The target was a Nudix hydrolase domain-containing protein from Staphylococcus.

Target sequence: MITNDQFNNKIEMQFTNPDDQANGEHVLAIPLYQGKYILTNHKKRGIEFPGGKIEKNETSENAIKRELFEETGAIVQDMQYIAQYTVYHPNGKRWFTKDVFAVNVKKIESKQDYLETNGPVIVHTLDAIDEHEKSYLLTDEVILKCAERVNQLGLYQ

Starting minibinder sequence: MLTAAELEAMTLPQIEAELRRMLRELRRVKRAIKRARRRGEPPAEADLTTFGQLRNVIAYTLDKYGDQLAAFEELSAEHLRILQ

Modelled complex:
Amino acid sequence: MITNDQFNNKIEMQFTNPDDQANGEHVLAIPLYQGKYILTNHKKRGIEFPGGKIEKNETSENAIKRELFEETGAIVQDMQYIAQYTVYHPNGKRWFTKDVFAVNVKKIESKQDYLETNGPVIVHTLDAIDEHEKSYLLTDEVILKCAERVNQLGLYQ
Amino acid sequence: MLTAAELEAMTLPQIEAELRRMLRELRRVKRAIKRARRRGEPPAEADLTTFGQLRNVIAYTLDKYGDQLAAFEELSAEHLRILQ
């Protein structure tokens, strides 16, 4: 699919086939715990799905586990690679790619420090979050389509 | 709201100046929200909307252009201080 983000950057997204391997530069988690979304309250950006850059010699799956724990205290039970998207500069050049995972959360541990975030935000629906608290990353069409895909696949409901 | 194309057309000094302007406005709106809450009143809806829009544009601009700015650390720290 082809869409734009809120700043009018072009985005190309593909849902994965079962045999596809994650090879993006960043990860995004759509985590579910007892049928609820686990988001994080980023100190600068607001409420968003957890994620970040994949580190050197790190798999996408390990980046998901690390970012989820750092930002929310959530412990991964299992996950599925559901989508990859590419963000383009206004000049048409490729900027970066993100691997999107649906994540089944086993439990959420309380932490004293969530580093770049103020910890987890747990909601049944994204509509429960006030618009002024949402990160620009949470309101992009591509992110909402990925969350919709998780529901369509019946993952971790 | 600024688009990615509008920001890309700016020079780095222009982006820095725009960030400083938006941070001043974010501070002004944050103080208005705080004053309303201290009086036991709901904040004005326009102030909440402006706060969210400025937060988004500032965060986006710092995420995409910040490490090209000499003042990045200063601007990032001011952003966090206002949001606390």

All structures, and all gains, losses and neutral effects reported here, were computational estimates rather than measurements.

## Mutant Y60W

The substitution evaluated was Y60W, and the resulting mutant was predicted to bind far more loosely than the running best, at this point the starting design. Tyr60, in the binder's third helix, had rested against target Phe7 and Tyr136 while forming a hydrogen bond to target Asn9. With tryptophan, the binder could not be placed reliably on the target. Tryptophan is aromatic too, but it is bulkier and lacks the hydroxyl, which suggested that the site required more than a ring.

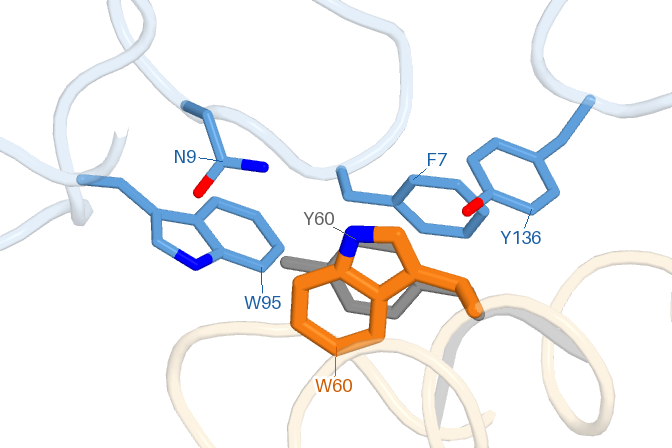
Y60W beside target Phe7, Asn9, Trp95 and Tyr136, with the old side chain in gray, the new one in orange and target residues in blue. The close-ups each come from a single predicted structure, whose polar contacts are dashed; only those that persist from model to model count as bonds in the text.

## Mutant R55I

Against the running best, R55I was predicted to leave a much poorer binder. Arg55, also in the third helix, had hydrogen-bonded to the backbone of target Lys44 and lain against Arg45 in the same target loop. The mutant gave no dependable model of the complex. A short, branched hydrocarbon has neither the reach of arginine nor its hydrogen-bond donors, and it probably could not hold this loop.

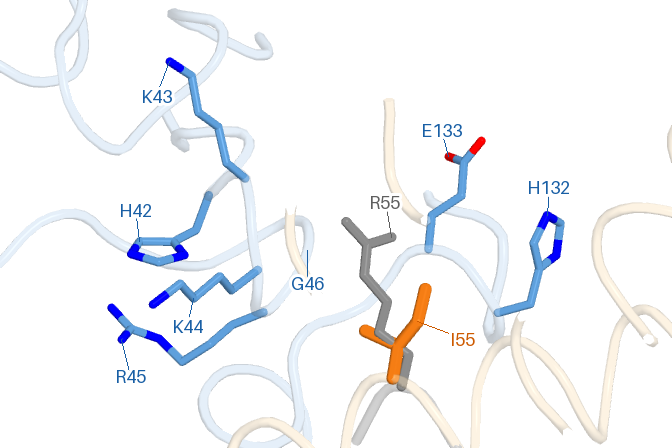
R55I, laid onto the earlier design's pose, with target residues His42 to Gly46, His132 and Glu133.

## Mutant L83F

If L83F was made, the binder was expected to bind the target less well. Leu83, near the end of the binder's fourth helix, had packed against target Lys44, whereas phenylalanine only grazed Lys43 and Lys44. Binder His79 gained a hydrogen bond to the Lys44 backbone, but this did not compensate. The rigid ring apparently fitted against the lysine less closely than leucine had.

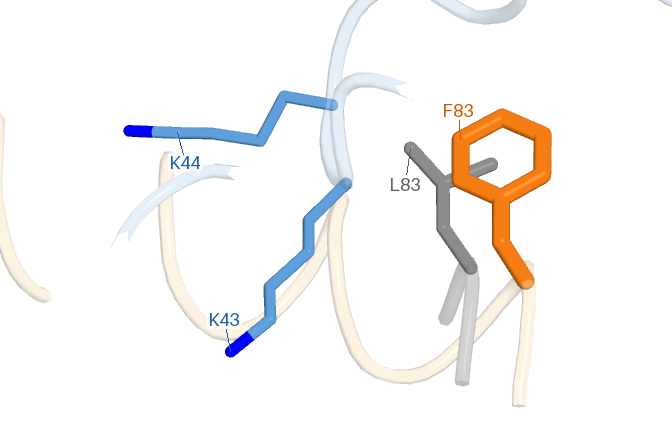
L83F with target Lys43 and Lys44.

## Mutant M1Y

When M1Y was introduced, the predicted strength of the complex was essentially no different. Met1, in the binder's N-terminal loop, had touched target Gln6 and Phe7, and tyrosine made no lasting contact in its place. Elsewhere, binder Tyr60 gained packing against target Trp95. Either the terminal contacts were worth little or this gain offset their loss, and methionine was retained.

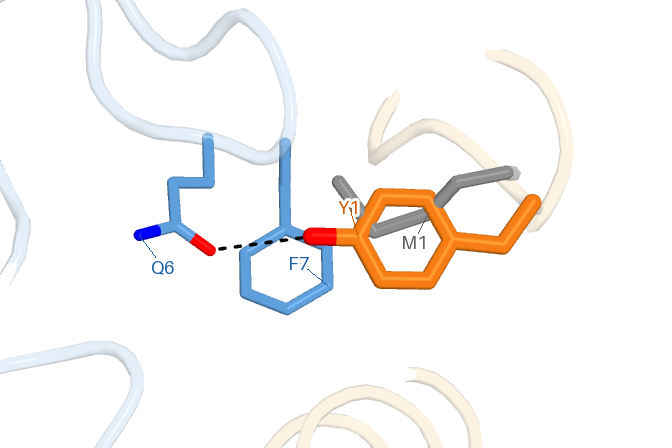
M1Y with target Gln6 and Phe7.

## Mutant M1V

With M1V under evaluation, the resulting binder was modelled to be about as tight as the running best. Valine likewise gave up the contacts with target Gln6 and Phe7, this time with no gain elsewhere. That two such different side chains could disengage without evident cost implied that the binder's first residue contributed little. The substitution was not kept.

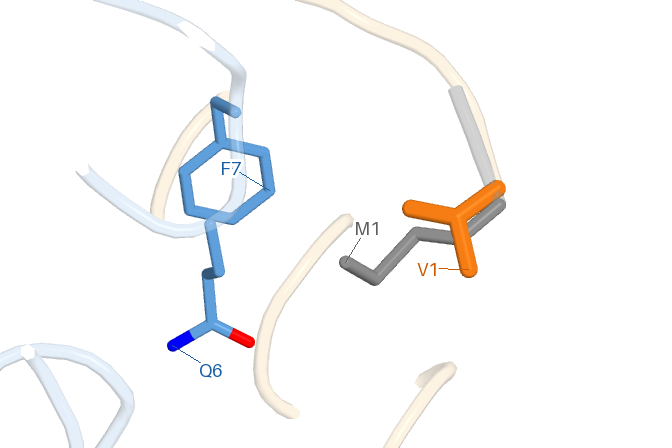
M1V with target Gln6 and Phe7.

## Mutant L80Y

Relative to the running best, L80Y was predicted to yield a poorer binder. Leu80, in the fourth helix, had lain across target Lys43 and Lys44, but tyrosine kept only Lys43. Binder Met1 also lost target Gln6, while binder Arg55 gained packing against target Glu133 and hydrogen bonds to the backbones of Arg45 and His132. The decline despite these gains suggested, as with L83F, that close nonpolar contact with Lys44 mattered.

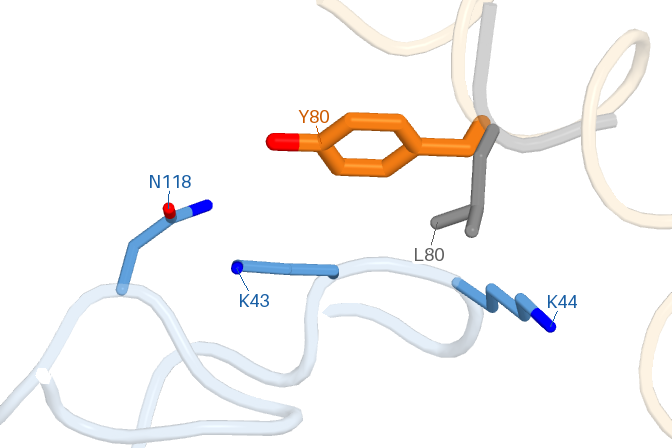
L80Y with target Lys43, Lys44 and Asn118.

## Mutant Y60E

If Y60E was made, the computed binding was far worse. No trustworthy arrangement of the complex emerged once the binder lacked the tyrosine that had engaged target Phe7, Asn9 and Tyr136. Glutamate can accept hydrogen bonds, but it offers no ring and would bring a charge among aromatic side chains. Taken with Y60W, the result pointed to a need for tyrosine's particular combination of size, flat surface and hydroxyl.

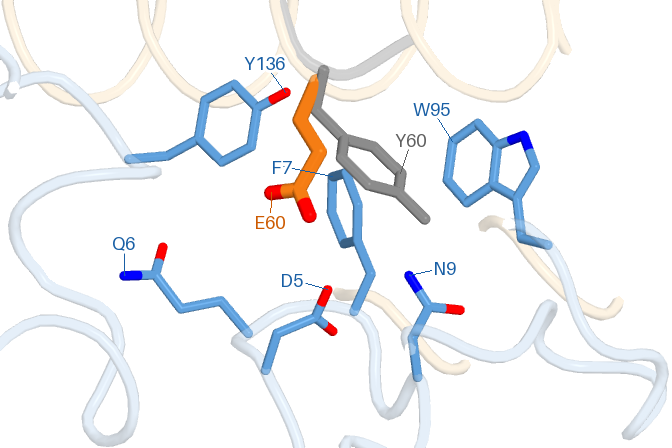
Y60E with target Asp5, Gln6, Phe7, Asn9, Trp95 and Tyr136.

## Mutant A4Q

When A4Q was introduced, the modelled complex was weaker. Ala4, in the binder's first helix, had formed a backbone-to-backbone hydrogen bond with target Phe7 and nestled against Phe7 and Pro90. Glutamine preserved that bond and the Pro90 contact but packed against target Asn9 instead of Phe7, and binder Met1 lost target Gln6. Where the backbones approached so closely, a methyl group was probably easier to accommodate than a long polar side chain.

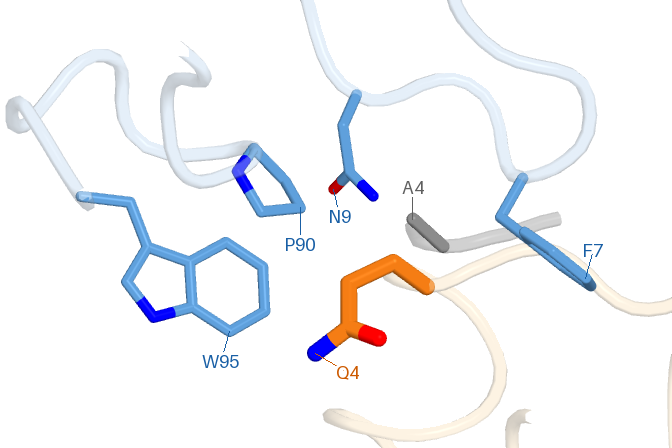
A4Q with target Phe7, Asn9, Pro90 and Trp95.

## Mutant S76D

The substitution under evaluation was S76D, and the mutant was predicted to bind more tightly than the running best. Ser76, in the binder's fourth helix, had hydrogen-bonded to target Lys44, and aspartate turned this into a salt bridge. Binder Arg55 also gained packing against Lys44 and hydrogen bonds to the backbones of target Arg45 and His132, while binder Met1 lost target Gln6. Pairing a carboxylate with the lysine's positive charge was the likeliest source of the gain. S76D was carried forward in the new running best.

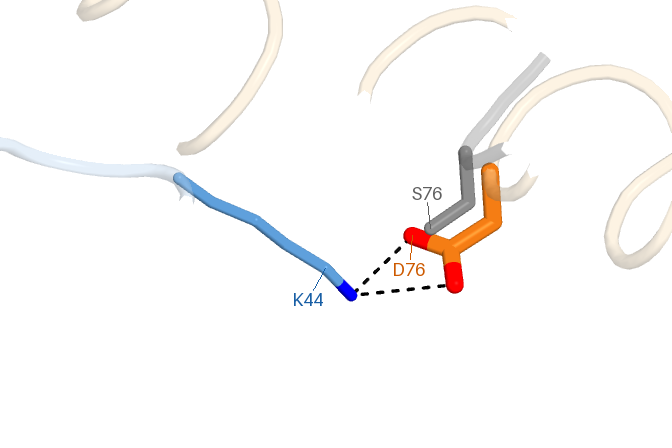
S76D with target Lys44.

## Mutant R55H

Against the running best, now carrying Asp76, R55H was predicted to leave a poorer binder. In this background Arg55 had contacted target Lys44, Arg45 and Glu133 and hydrogen-bonded to the backbones of Arg45, His132 and Lys134. Histidine bonded to the Lys44 and Arg45 backbones and still lay against Arg45, but it seemed too short to reach the segment from His132 to Lys134 as well. New contacts from binder Ala59 and Asp63 to target Tyr136 did not make up the difference.

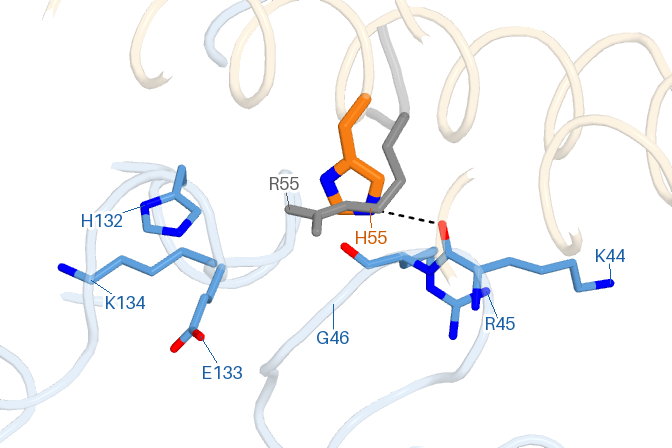
R55H with target Lys44, Arg45, Gly46, His132, Glu133 and Lys134.

## Mutant N56Y

If N56Y was made, the binder was expected to bind far worse than the running best. Asn56, in the binder's third helix, had sat against target Tyr136, and with tyrosine in its place no reliable binding mode was found. The much larger side chain may have crowded the target and displaced the helix that also bears Arg55 and Tyr60, although there were no dependable contacts to confirm this.

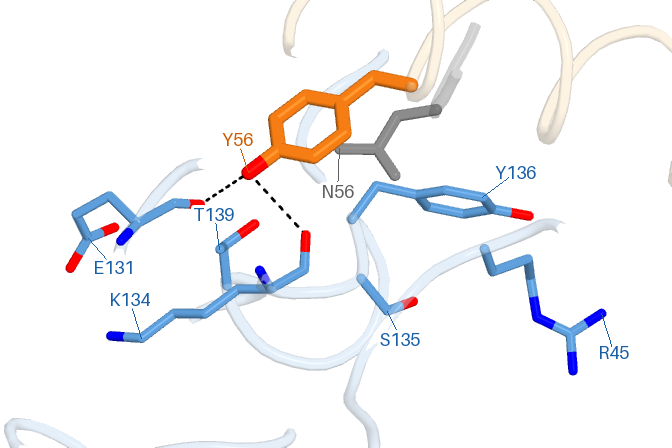
N56Y with target Arg45, Glu131, Lys134, Ser135, Tyr136 and Thr139.

## Mutant R55E

When R55E was introduced, the complex was predicted to be far weaker. Binder Arg55 had bridged the target segments around Arg45 and His132, whereas the mutant's position on the target was uncertain. Backbone carbonyls need hydrogen-bond donors, which a carboxylate cannot supply. The reversed charge might also have been repelled by target Glu133, but the comparable loss with uncharged isoleucine indicated that repulsion was not needed to explain the result.

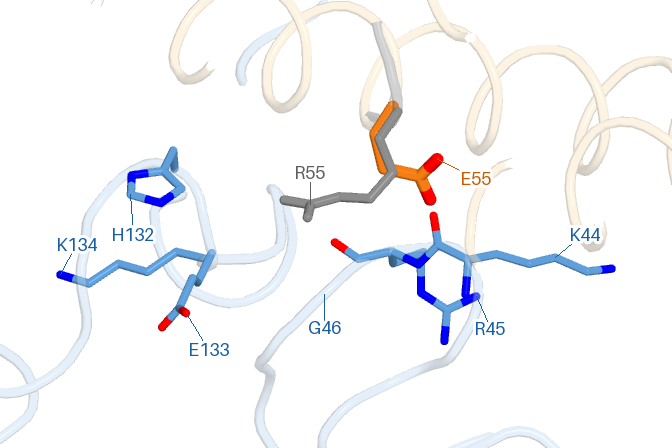
R55E, laid onto the earlier design's pose, with target Lys44, Arg45, Gly46, His132, Glu133 and Lys134.

## Mutant R55Q

Evaluation of R55Q gave a binder computed to be looser than the running best. In place of arginine's network, glutamine hydrogen-bonded only to the backbone of target Lys44, while binder Asp63 gained a hydrogen bond to target Tyr136. Like histidine, glutamine can donate a hydrogen bond but has less reach than arginine, which plausibly explained why both retained a partial hold on the loop.

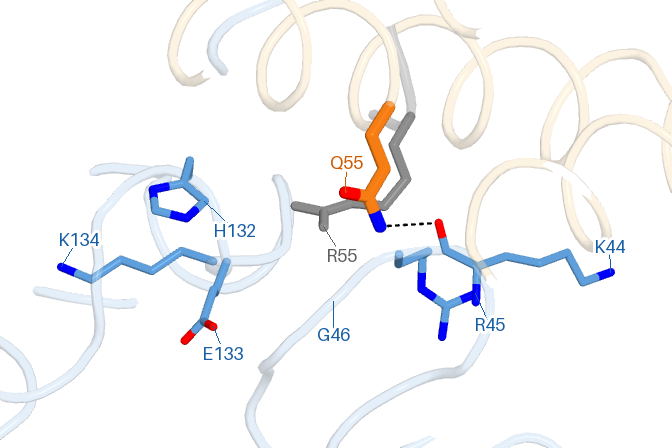
R55Q with target Lys44, Arg45, Gly46, His132, Glu133 and Lys134.

## Mutant R55A

Compared with the running best, R55A was predicted to produce a much poorer binder. Alanine made none of arginine's hydrogen bonds and scarcely reached target Lys44. Binder Glu8 also lost target Pro90, although Asp63 again bonded to target Tyr136. Because a methyl group is unlikely to clash, this mutant argued that the losses at position 55 came mainly from removing arginine's interactions, and were greatest when no side-chain donor remained.

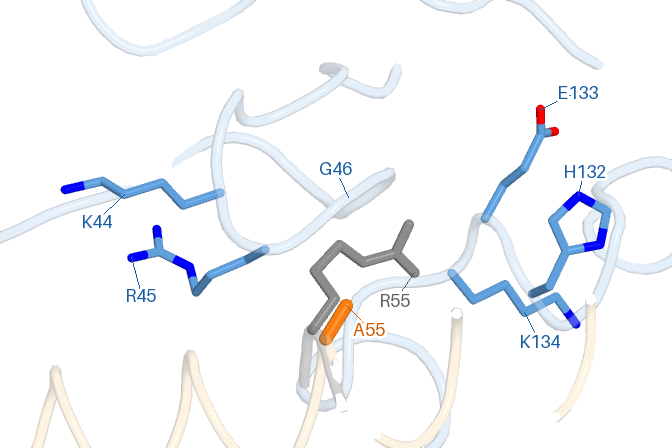
R55A with target Lys44, Arg45, Gly46, His132, Glu133 and Lys134.

## Mutant H79F

If H79F was made, the binder was predicted to bind the target better. Both histidine and phenylalanine at this fourth-helix position packed against target Lys44, but the nonpolar ring may have better suited the lysine's hydrocarbon stem. Binder Arg55 also shifted, gaining hydrogen bonds to the backbones of target Lys43 and Lys44 while losing those to Arg45 and His132 and its packing against Lys44. Binder Ala59 gained contact with target Tyr136. The direct and indirect effects could not be separated, and H79F joined S76D in the running best.

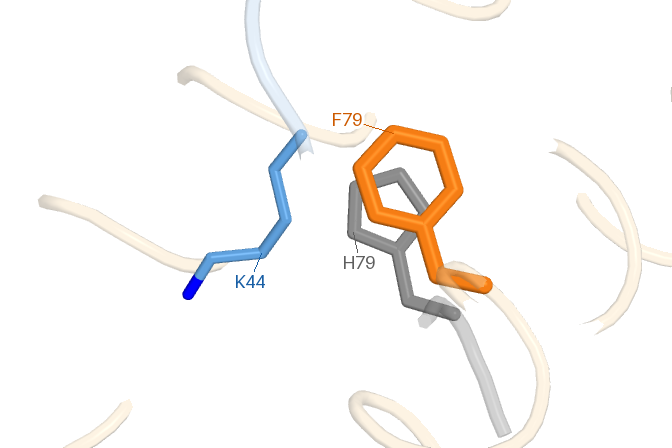
H79F with target Lys44.

## Mutant P13A

When P13A was introduced into the S76D/H79F design, the modelled complex was about as tight as before. Position 13 lay in the binder's second helix, where neither proline nor alanine made persistent contact with the target. Binder Asp76 gained packing against target Lys44, while binder Ala59 and Asp63 lost target Tyr136 and Asp63 lost its salt bridge to target Arg45. These changes did not readily explain the neutral outcome, and proline was retained.

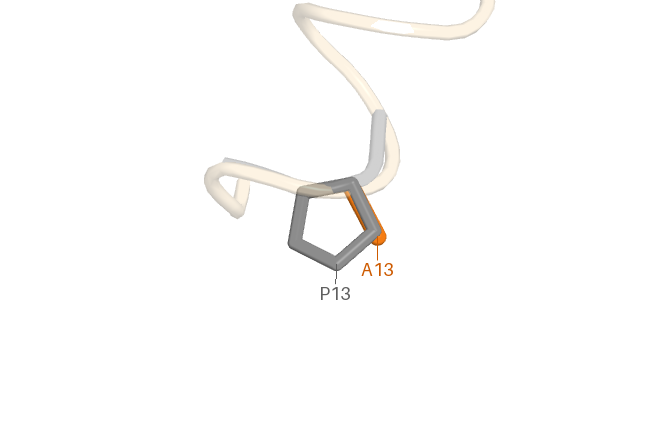
P13A, with no target residue close enough to be drawn.

## Mutant A4D

The substitution examined was A4D, and the resulting binder was expected to be looser than the running best. Aspartate kept alanine's backbone hydrogen bond to target Phe7 and its packing against Phe7 and Pro90, and added contact with Asn9, but neighbouring binder Ala5 lost Pro90. Partly burying a charge against nonpolar residues probably cost more than the added contact returned. As with A4Q, the site appeared to prefer a small, nonpolar side chain.

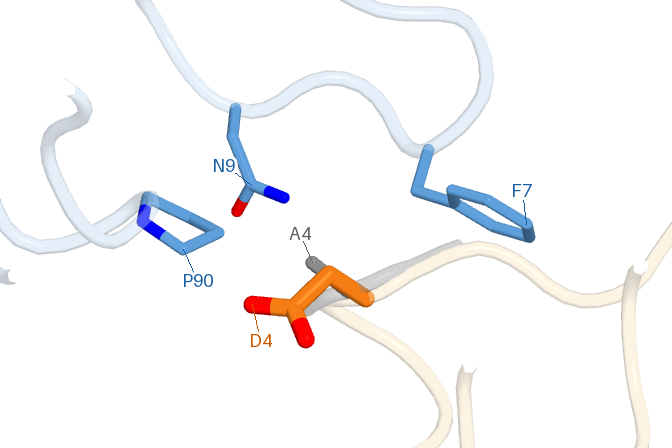
A4D with target Phe7, Asn9 and Pro90.

## Mutant T3F

Against the running best, T3F was predicted to leave binding essentially unchanged. Thr3, in the binder's N-terminal loop, had only brushed target Phe7, whereas phenylalanine settled against Phe7 and Asn8. The extra contact brought no evident benefit, perhaps because packing by a flexible terminus contributes little, as the substitutions at Met1 had also suggested. T3F was not carried forward.

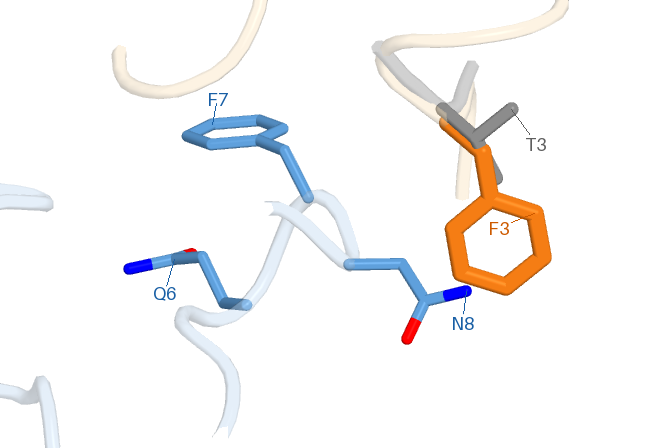
T3F with target Gln6, Phe7 and Asn8.

## The final design and the target's preferences

The best design overall was S76D/H79F, which was predicted to bind far better than the starting design and had a confidently modelled interface.

Final sequence: MLTAAELEAMTLPQIEAELRRMLRELRRVKRAIKRARRRGEPPAEADLTTFGQLRNVIAYTLDKYGDQLAAFEELDAEFLRILQ

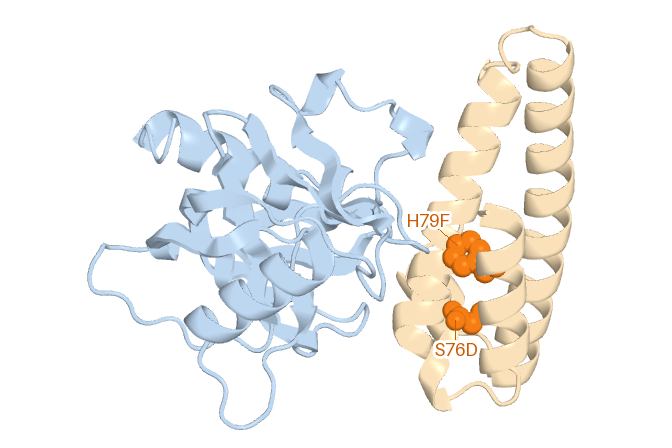
The whole final complex, with the target in pale blue, the binder in pale orange and the side chains changed by S76D/H79F as orange spheres.

The predictions favored a binder anchored by its third helix. Position 55 called for arginine, a long hydrogen-bond donor that in the final design engaged the backbone of target His42, Lys43 and Lys44. Position 60 called for tyrosine, which lay against target Phe7, Trp95 and Tyr136 and bonded to Asn9. Between them, the compact Asn56 bonded to target Gln6 and the Tyr136 backbone. Binder Asp63 paired with target Arg45, although it was never itself substituted.

Both improvements came from the fourth helix, where it surrounded target Lys44. Here the predictions favored an aspartate at binder position 76 to meet the lysine's charge, with phenylalanine at 79 and leucines at 80 and 83 to supply nonpolar packing. In the first helix they favored a small alanine at position 4, close against target Phe7 and Pro90, while the substitutions tried at binder positions 1, 3 and 13 made little difference.

The changes to avoid, on these predictions, were shorter side chains at binder position 55, especially those unable to donate a hydrogen bond; tryptophan or glutamate at 60; bulky aromatic rings at 56, 80 and 83; and larger polar or charged residues at 4.